# An antibody Fv on the helical face of a phage connector protein

The surface covered by this binder was mostly helical, mixing hydrophobic side chains with polar and charged ones, and it took in a few loop residues as well. It belonged to a phage gp6-like head-tail connector protein from Hyphomicrobiales.

The target sequence: MTVTLEEDAITLRGVCGVEEVEDLVGYMERRPDLPVDLGAATTIHTALWQALMVFKPVVSGTPASPFAAGQVLPALHSYLDENRGEQT

The starting antibody Fv: VH: QITLKESGPTLVKPTQTLTLTCSFSGFSANDKLVNVGWIRQPPGKALEWLALIFLKGDKFHTTSLKTRLTISKDTSKNQVVLTMTNMDPVDTATYYCARLDFGSSIYRSAFDIWGQGTTVTVSS VL: ELVLTQPPSVSAAPGQKVTISCSGSSSNFEYFEVSWYQQLPGTAPKLLIYDNNKRPSGIPDRFSGSKSGTSATLGITGLQTGDEADYYCGTFDLVNIAYVFGGGTELTVL

Computed backbone of the complex, before any changes:
């Protein structure tokens, strides 16, 4: 399983395809207190990144893809930092 | 059956504010993975994305028009509203609303359902 | 900011194959999924291809998509006069959090 709900985190592992988006959303709804850990992921489909932008969980870890790590993840963190205050 | 339909004025004068409404049915305004965007097309020219609203509330606008665009939703009416200030003849275009679906297993991250479009002429 | 470049026009005879390219100005495009839209004369665009190479229900298999590096390609085989349309590529730019369309390609069936 590439997206799993674990005791201390929601974990993305390996190649995370678009088919995982409903599970990811369901976990974030049930456990909004848990971080989403990308550290075991290699590639992450756009829909999963978009779900993270919508739900704004704490995001930890760095995926293995240099492009995801170097370009997408920094953009996501910048987005989350700018938009988390709007939820209050 | 999923539908979107644009409505609003077909003629505005330069400097006026355009307000367009996208009325949709067949999907919920509370769907966390469904979003509505606005796209325009000047006569004989390319599609230009204008704005996107996540139905959970976040809003995005094309950078070049950010100060002129406002996008909002009315969940009680299943509507998304686009407002564009200071209209100019170069803004004459057909305006479309379309659904951007992140969570459907069929049409991920694409504008999968489009309205028919509404033509707005800005004439001095 | 990401720009998607398409040839302005392509043409071919009925029954032939045509390809339409979509080139991204940034290496970021390599990571993004591409969609293709068909716009028949006087109509709204219609989703033709999503996720680089997948067809929505109702789109015949003579329409195909592929993507390699910063270039995507729409292929149309068995060309019909009803295929005369404008074709747009599009992608969601995750870095700038914006949707981007290509400049469009006018297909003429001779």
């Amino acid at each position: 399983m590439t997206v799993t709900l674990e005791e201390d985190a929601i974990t993305l592992r390996g190649v995370c395809g678009v088919e995982e988006v409903e599970d990811l959303v369901g976990y974030m709804e049930r456990r909004p207190d848990l971080p989403v850990d990308l550290g075991a992921a290699t590639t992450i489909h756009t829909a999963l990144w978009q779900a993270l932008m919508v739900f704004k969980p704490v995001v930890s870890g760095t995926p293995a893809s240099p492009f995801a790590a170097g370009q997408v993840l920094p953009a996501l963190h910048s987005y989350l930092d700018e938009n988390r205050g709007e939820q209050t | 059956q999923i539908t979107l339909k644009e409505s609003g004025p077909t003629l505005v004068k330069p400097t006026q504010t355009l307000t367009l409404t996208c009325s949709f049915s067949g999907f919920s305004a509370n769907d966390k993975l469904v979003n509505v965007g606005w796209i325009r097309q000047p006569p004989g020219k390319a599609l230009e994305w204008l704005a996107l609203i996540f139905l959970k509330g976040d809003k995005f606008h094309t950078t070049s028009l950010k100060t002129r665009l406002t996008i909002s939703k009315d969940t009680s009416k299943n509507q998304v509203v686009l407002t564009m200030t200071n209209m100019d003849p170069v803004d004459t275009a057909t305006y479309y609303c379309a659904r951007l679906d992140f969570g459907s297993s069929i049409y991920r991250s694409a504008f999968d359902i489009w309205g028919q479009g509404t033509t707005v002429t800005v004439s001095s | 900011e990401l720009v998607l470049t398409q040839p302005p026009s392509v043409s071919a005879a009925p029954g032939q194959k045509v390809t339409i390219s979509c080139s991204g100005s940034s290496s970021n495009f390599e990571y993004f999924e591409v969609s293709w839209y068909q716009q028949l004369p006087g109509t709204a665009p219609k989703l033709l291809i999503y996720d680089n190479n997948k067809r929505p229900s109702g789109i015949p298999d003579r329409f195909s998509g592929s993507k390699s590096g910063t270039s995507a390609t729409l292929g149309i085989t068995g060309l019909q006069t009803g295929d005369e349309a404008d074709y747009y590529c599009g992608t969601f730019d995750l870095v700038n959090i914006a949707y981007v369309f290509g400049g469009g390609t006018e297909l003429t069936v001779l």

Every structure and every effect on binding here was a computational judgment of a predicted interface, and none was measured. Each mutant was compared with the reference, the best design up to that point. Binder residues are labelled VH or VL, unlabelled residues are the target's, and numbering runs sequentially along each chain.

## The light chain, CDR-H1 and CDR-H3

We began with VL D51→T + VL F92→P + VL L94→Q, which made the predicted interaction far weaker than in the starting design. Originally, VL D51 had hydrogen-bonded to H45, while in CDR-L3, VL F92 had rested on Q50 and VL L94 had nestled among T46, W49 and V72. The mutant could not be placed reliably on the target. Proline may have distorted the loop, and glutamine may have suited that largely hydrophobic patch poorly, but no single substitution could be blamed.

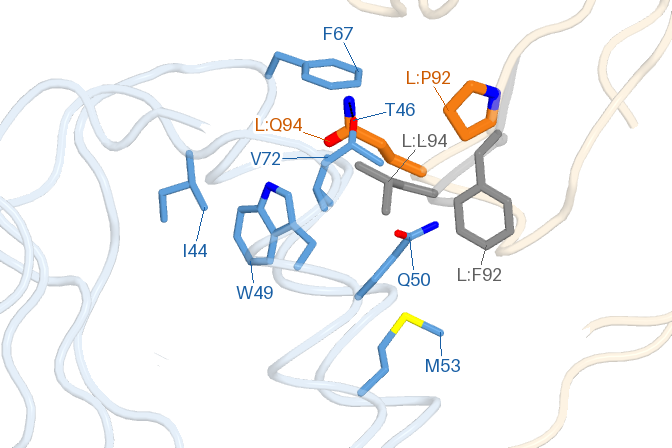
VL L94→Q + VL F92→P near T46, W49, Q50 and V72, with old side chains gray, new ones orange and target residues blue. Each close-up shows one of several predicted models, with close polar atoms joined by dashes; the text goes by what most predictions agree on, which may be fewer bonds.

After VL D51→H alone, the modelled interface was plausibly as stable as before. This CDR-L2 position exchanged its hydrogen bond to H45 for packing against V18. Elsewhere, VH Y107 met V21, VH R108 left V18, and VL E33 lost its hydrogen bond to T46. The gains may have offset the losses, and the starting design remained the reference.

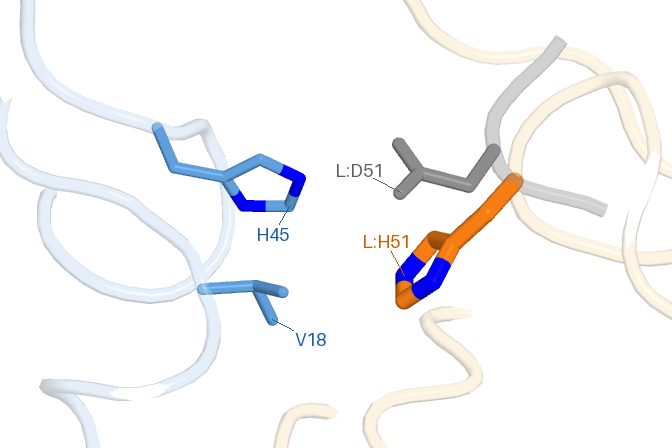
VL D51→H with target V18 and H45.

VH L33→Y + VH D101→S + VL F92→W likely made the Fv a tighter binder, according to the prediction. In CDR-H1, tyrosine kept the leucine's contact with V25 and also reached E22, a reasonable fit for a ring with a polar tip. Its neighbour VH K32 gained V25 too. Tryptophan lay against Q50 as phenylalanine had, and VH position 101 made no persistent contact either way. Broader packing may have helped, though the credit could not be divided. All three substitutions went into the new reference.

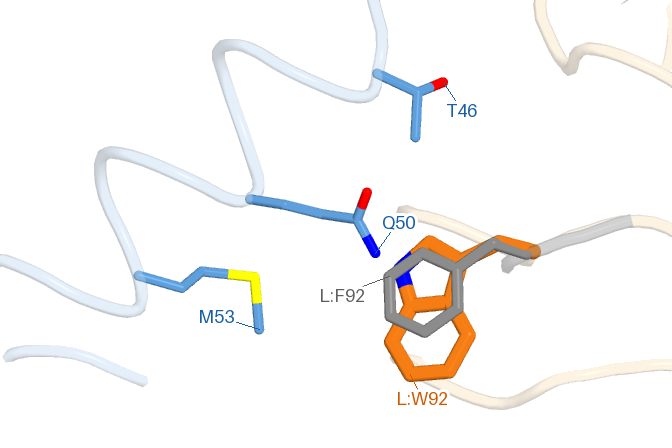
VL F92→W with target T46, Q50 and M53.

Next under evaluation was VL I97→W, and the resulting Fv was predicted to bind about as tightly as the reference. The larger CDR-L3 side chain retained M53 and Y79 and added A75. VL N28 gained a hydrogen bond to Q71, while VH F54 came away from M53. There seemed to be room for the ring but no net benefit, so isoleucine stayed.

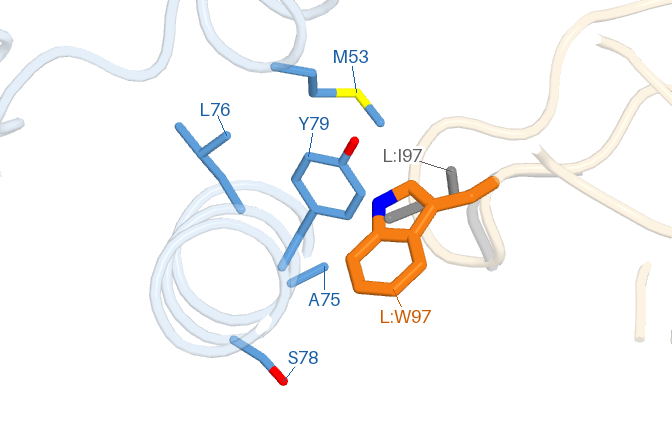
VL I97→W with target M53, A75 and Y79.

Upon VH G103→L, the complex was expected to form less readily. This CDR-H3 glycine had only grazed V21 and E22, and leucine did no more, while VH K32 lost its hold on V25. The loop may have needed glycine's backbone freedom, and the added bulk brought no useful packing in return. Glycine was retained.

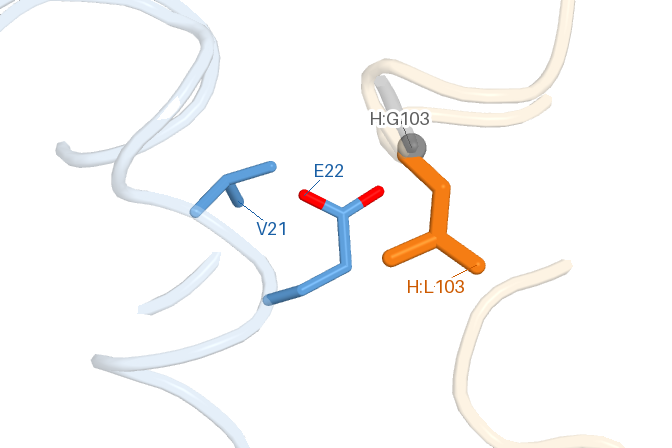
VH G103→L with target V21 and E22.

## CDR-H2 around target M53, V54 and Y79

Under VH F54→V, predicted binding was impaired. Phenylalanine had spanned M53 and V54, whereas valine reached only V54. Other contacts went with it: VH K32 with F55, VH K56 with V54, and VH F60 with M53. The ring probably both covered this hydrophobic patch and supported the residues around it, and it stayed in the reference.

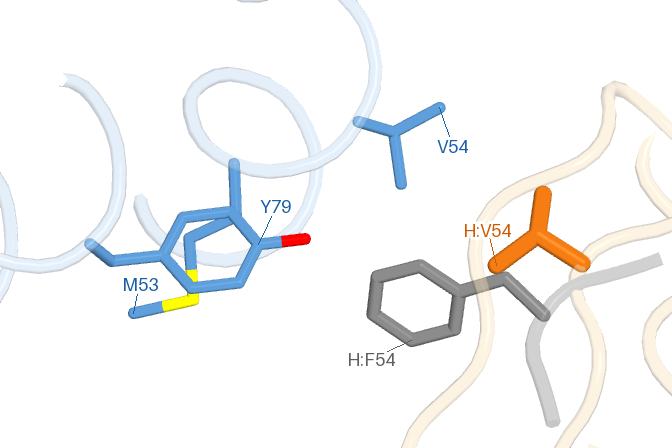
VH F54→V with target M53, V54 and Y79.

Relative to the reference, VH F60→I made the computed interaction stronger. Isoleucine kept the contact with Y79 and gave up M53. Around it, VH F54 reached Y79 and VH L55 settled onto V54 and F55. In exchange, VH K56 left V54, and Y79 lost its hydrogen bond with VH D58 and its packing with VL I97. The smaller side chain may have let the loop seat its hydrophobic residues better. This mutant became the reference.

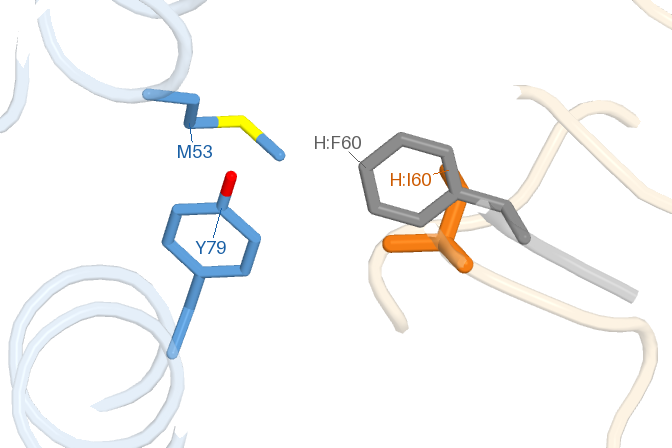
VH F60→I with target M53 and Y79.

The predicted interface after VH D58→N was plausibly just as stable. Aspartate had formed a salt bridge with target K56. Asparagine lost that pairing but still lay against target K56 and N83, and it hydrogen-bonded to Y79 and the backbone of M53. Neutral hydrogen bonds apparently made up for the lost charge, and the substitution was not carried forward.

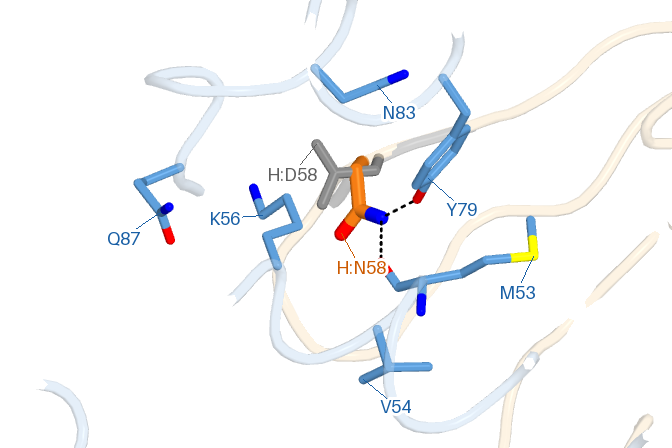
VH D58→N with target M53, K56, Y79 and N83.

VH F54→Y likely left the modelled binder neither tighter nor looser. Tyrosine still covered M53 and V54 and added a hydrogen bond to Q50, but no longer leaned on Y79. VH L55 also withdrew from V54 and F55, and VH D58 stopped packing against target K56. Taken with the valine result, this suggested that the aromatic ring mattered more than the hydroxyl. Phenylalanine stayed.

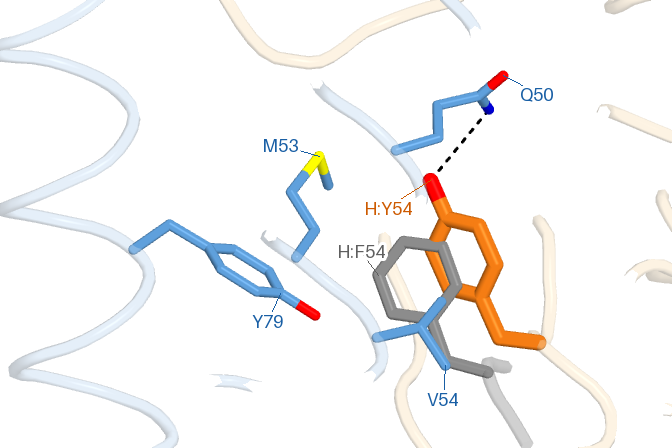
VH F54→Y with target Q50, M53, V54 and Y79.

When VH L55→I was evaluated, the mutant was predicted to be about as tight a binder as the reference. Leucine had sat against V54 and F55, while its beta-branched isomer merely brushed V54, and VL W92 lost a contact with M53. VH K56 returned to V54, perhaps compensating with the hydrocarbon part of its side chain. The reference was unchanged.

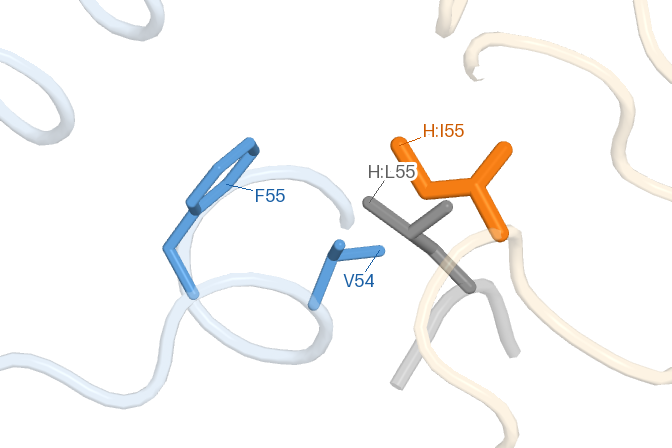
VH L55→I with target V54 and F55.

## CDR-H1, CDR-L1 and their neighbours

Upon VH N35→R + VH G57→S + VL N28→E, the complex was predicted to form far less readily. Arginine hydrogen-bonded to Q50, where asparagine had only skimmed Q50 and V54. Serine came just within reach of Q87, where glycine had no lasting contact, and glutamate kept the asparagine's contact with F67. Meanwhile VH L55 lost V54 and F55, and VH D58 lost its packing against target K56. The new charges may have been hard to accommodate, but the contacts did not fully explain so large a drop. None of these substitutions was kept.

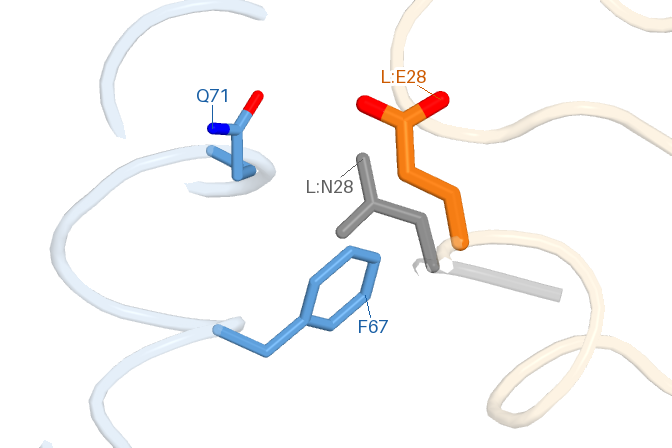
VL N28→E with target F67 and Q71.

Computed binding under VL E33→T + VL L94→M + VL V95→Y was severely impaired. In the reference, VL E33 lay against H45 and hydrogen-bonded to T46, VL L94 contacted T46, W49 and V72, and VL V95 touched F67 and Q71. No trustworthy arrangement emerged for the mutant, and it was set aside. Shortening the polar side chain or crowding CDR-L3 could have been responsible. VL L94 had again changed in a much poorer mutant, but again alongside other substitutions.

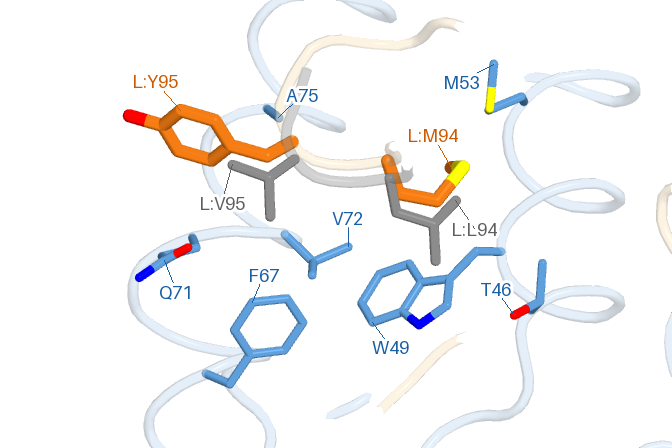
VL L94→M + VL V95→Y with target T46, W49, F67, Q71 and V72.

Compared with the reference, VH Y33→I made the predicted interaction weaker. Tyrosine had covered E22 and V25, and isoleucine kept no steady hold on the target. VH S104 gained E22, but packing was lost between VH K32 and E29, VH L55 and F55, and VH F102 and V21. This single substitution suggested that tyrosine's reach was valuable in its own right, and tyrosine stayed.

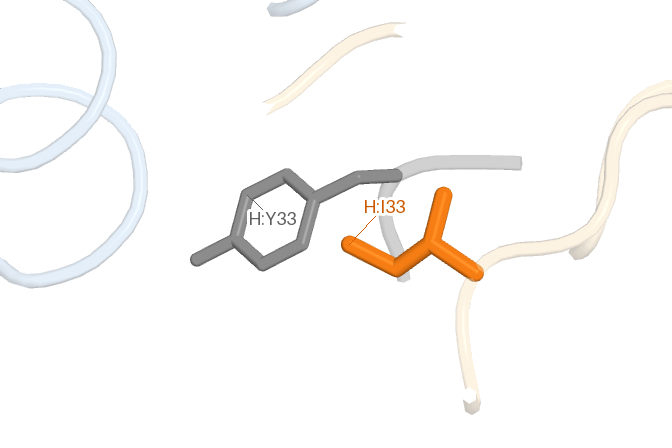
VH Y33→I, with the old binder laid onto the new pose and no target residue near enough to draw.

After VL Y31→I, the modelled interface was plausibly less stable. Both side chains contacted F67 from CDR-L1, while over in the heavy chain VH K56 gained V54 and VH L55 lost F55. Those contacts alone did not explain the result, although a flat ring may have matched F67 better than a branched aliphatic group did. The reference stood.

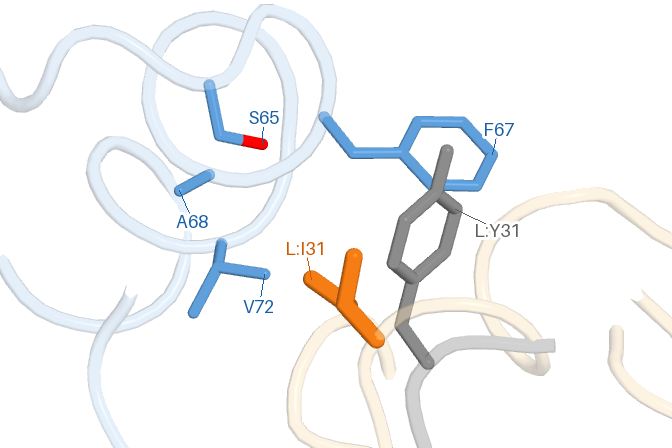
VL Y31→I with target S65, F67 and V72.

VL F32→R likely made the Fv a far looser binder, by the computation. Phenylalanine had pressed against F67, and with arginine the binder's position on the target became uncertain. A flexible, charged side chain was probably a poor replacement in this aromatic cluster, and it was not adopted.

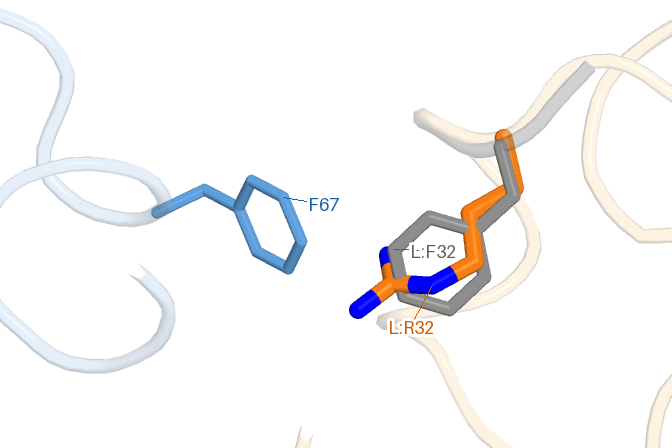
VL F32→R beside target F67, with the mutant laid onto the earlier design's pose.

Then VL Y31→F was evaluated, and its predicted binding was about as tight as the reference's. The ring still met F67, and no contacts changed elsewhere. Since phenylalanine substituted for tyrosine where isoleucine had not, the ring seemed to be the useful part and the hydroxyl dispensable. The reference kept tyrosine.

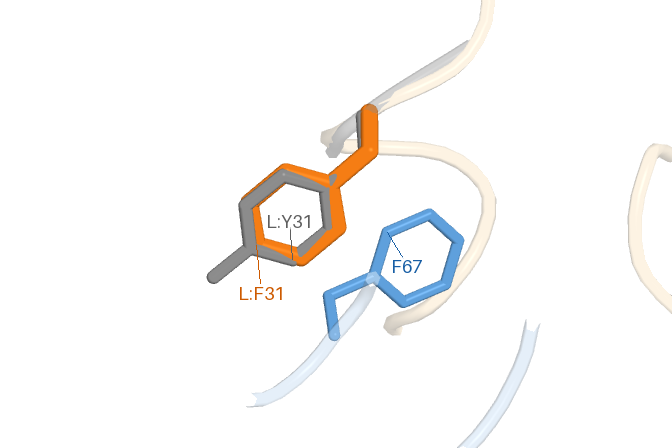
VL Y31→F with target F67.

## The base of CDR-H3

Upon VH L100→G, the complex was expected to form more readily. Leucine had made only glancing contact with Q50, and glycine made none that persisted. Elsewhere, VH K56 regained V54, VH D58 recovered its hydrogen bond to Y79, and VL F32 reached V72, while VH F54 left M53 and Y79 and VH L55 left V54. The benefit was presumably indirect, with less bulk or a freer backbone letting the Fv settle differently. This mutant became the reference.

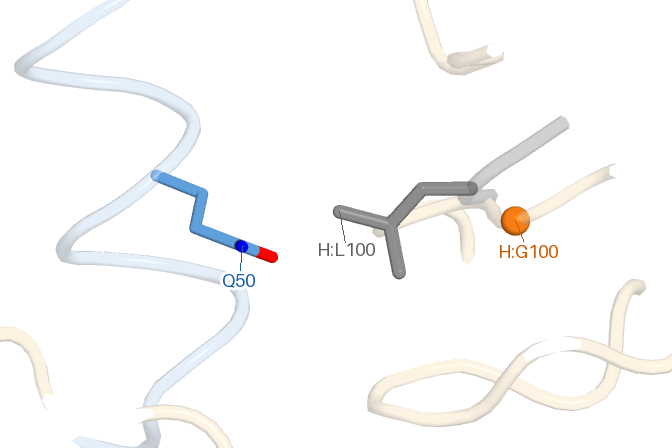
VH L100→G with target Q50.

## The whole interface

The best design of the series carried VH L33→Y + VH F60→I + VH L100→G + VH D101→S + VL F92→W. Its interface was modelled with confidence, and its predicted binding was far better than that of the starting Fv.

Its sequence: VH: QITLKESGPTLVKPTQTLTLTCSFSGFSANDKYVNVGWIRQPPGKALEWLALIFLKGDKIHTTSLKTRLTISKDTSKNQVVLTMTNMDPVDTATYYCARGSFGSSIYRSAFDIWGQGTTVTVSS VL: ELVLTQPPSVSAAPGQKVTISCSGSSSNFEYFEVSWYQQLPGTAPKLLIYDNNKRPSGIPDRFSGSKSGTSATLGITGLQTGDEADYYCGTWDLVNIAYVFGGGTELTVL

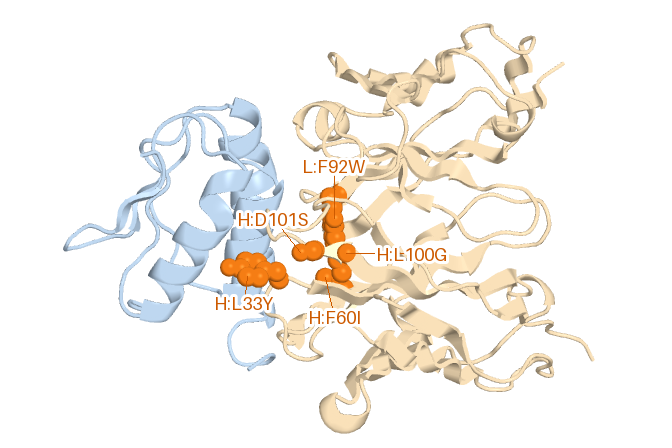
The whole final complex, with the target pale blue, the binder pale orange and the side chains that differ from the start as orange spheres.

So what did this target want from a binder? On the light chain, the predictions favored aromatic rings around F67: tyrosine or phenylalanine at VL 31 and phenylalanine at VL 32. In the best design, VL W92 and VL L94 covered the patch formed by T46, W49 and Q50, with VL E33 and VL D51 supplying hydrogen bonds to T46 and H45. Of those positions, only VL 51 was changed alone, and it tolerated histidine.

On the heavy chain, the predictions favored tyrosine at VH 33 over E22 and V25, and an aromatic ring at VH 54 against V54. Either aspartate or asparagine served at VH 58, beside target K56 and Y79. VH K32 paired with E29 and VH F102 lay across the helices from V21 to V54, though neither was varied. Smaller residues were preferred at several supporting positions: isoleucine over phenylalanine at VH 60, and glycine over leucine at VH 100 and VH 103.

The predictions argued against swapping the rings at VH 33, VH 54 or VL 31 for branched aliphatic side chains, and strongly against arginine at VL 32. They also gave little reason to add a hydrogen bond or a larger ring when it cost packing elsewhere.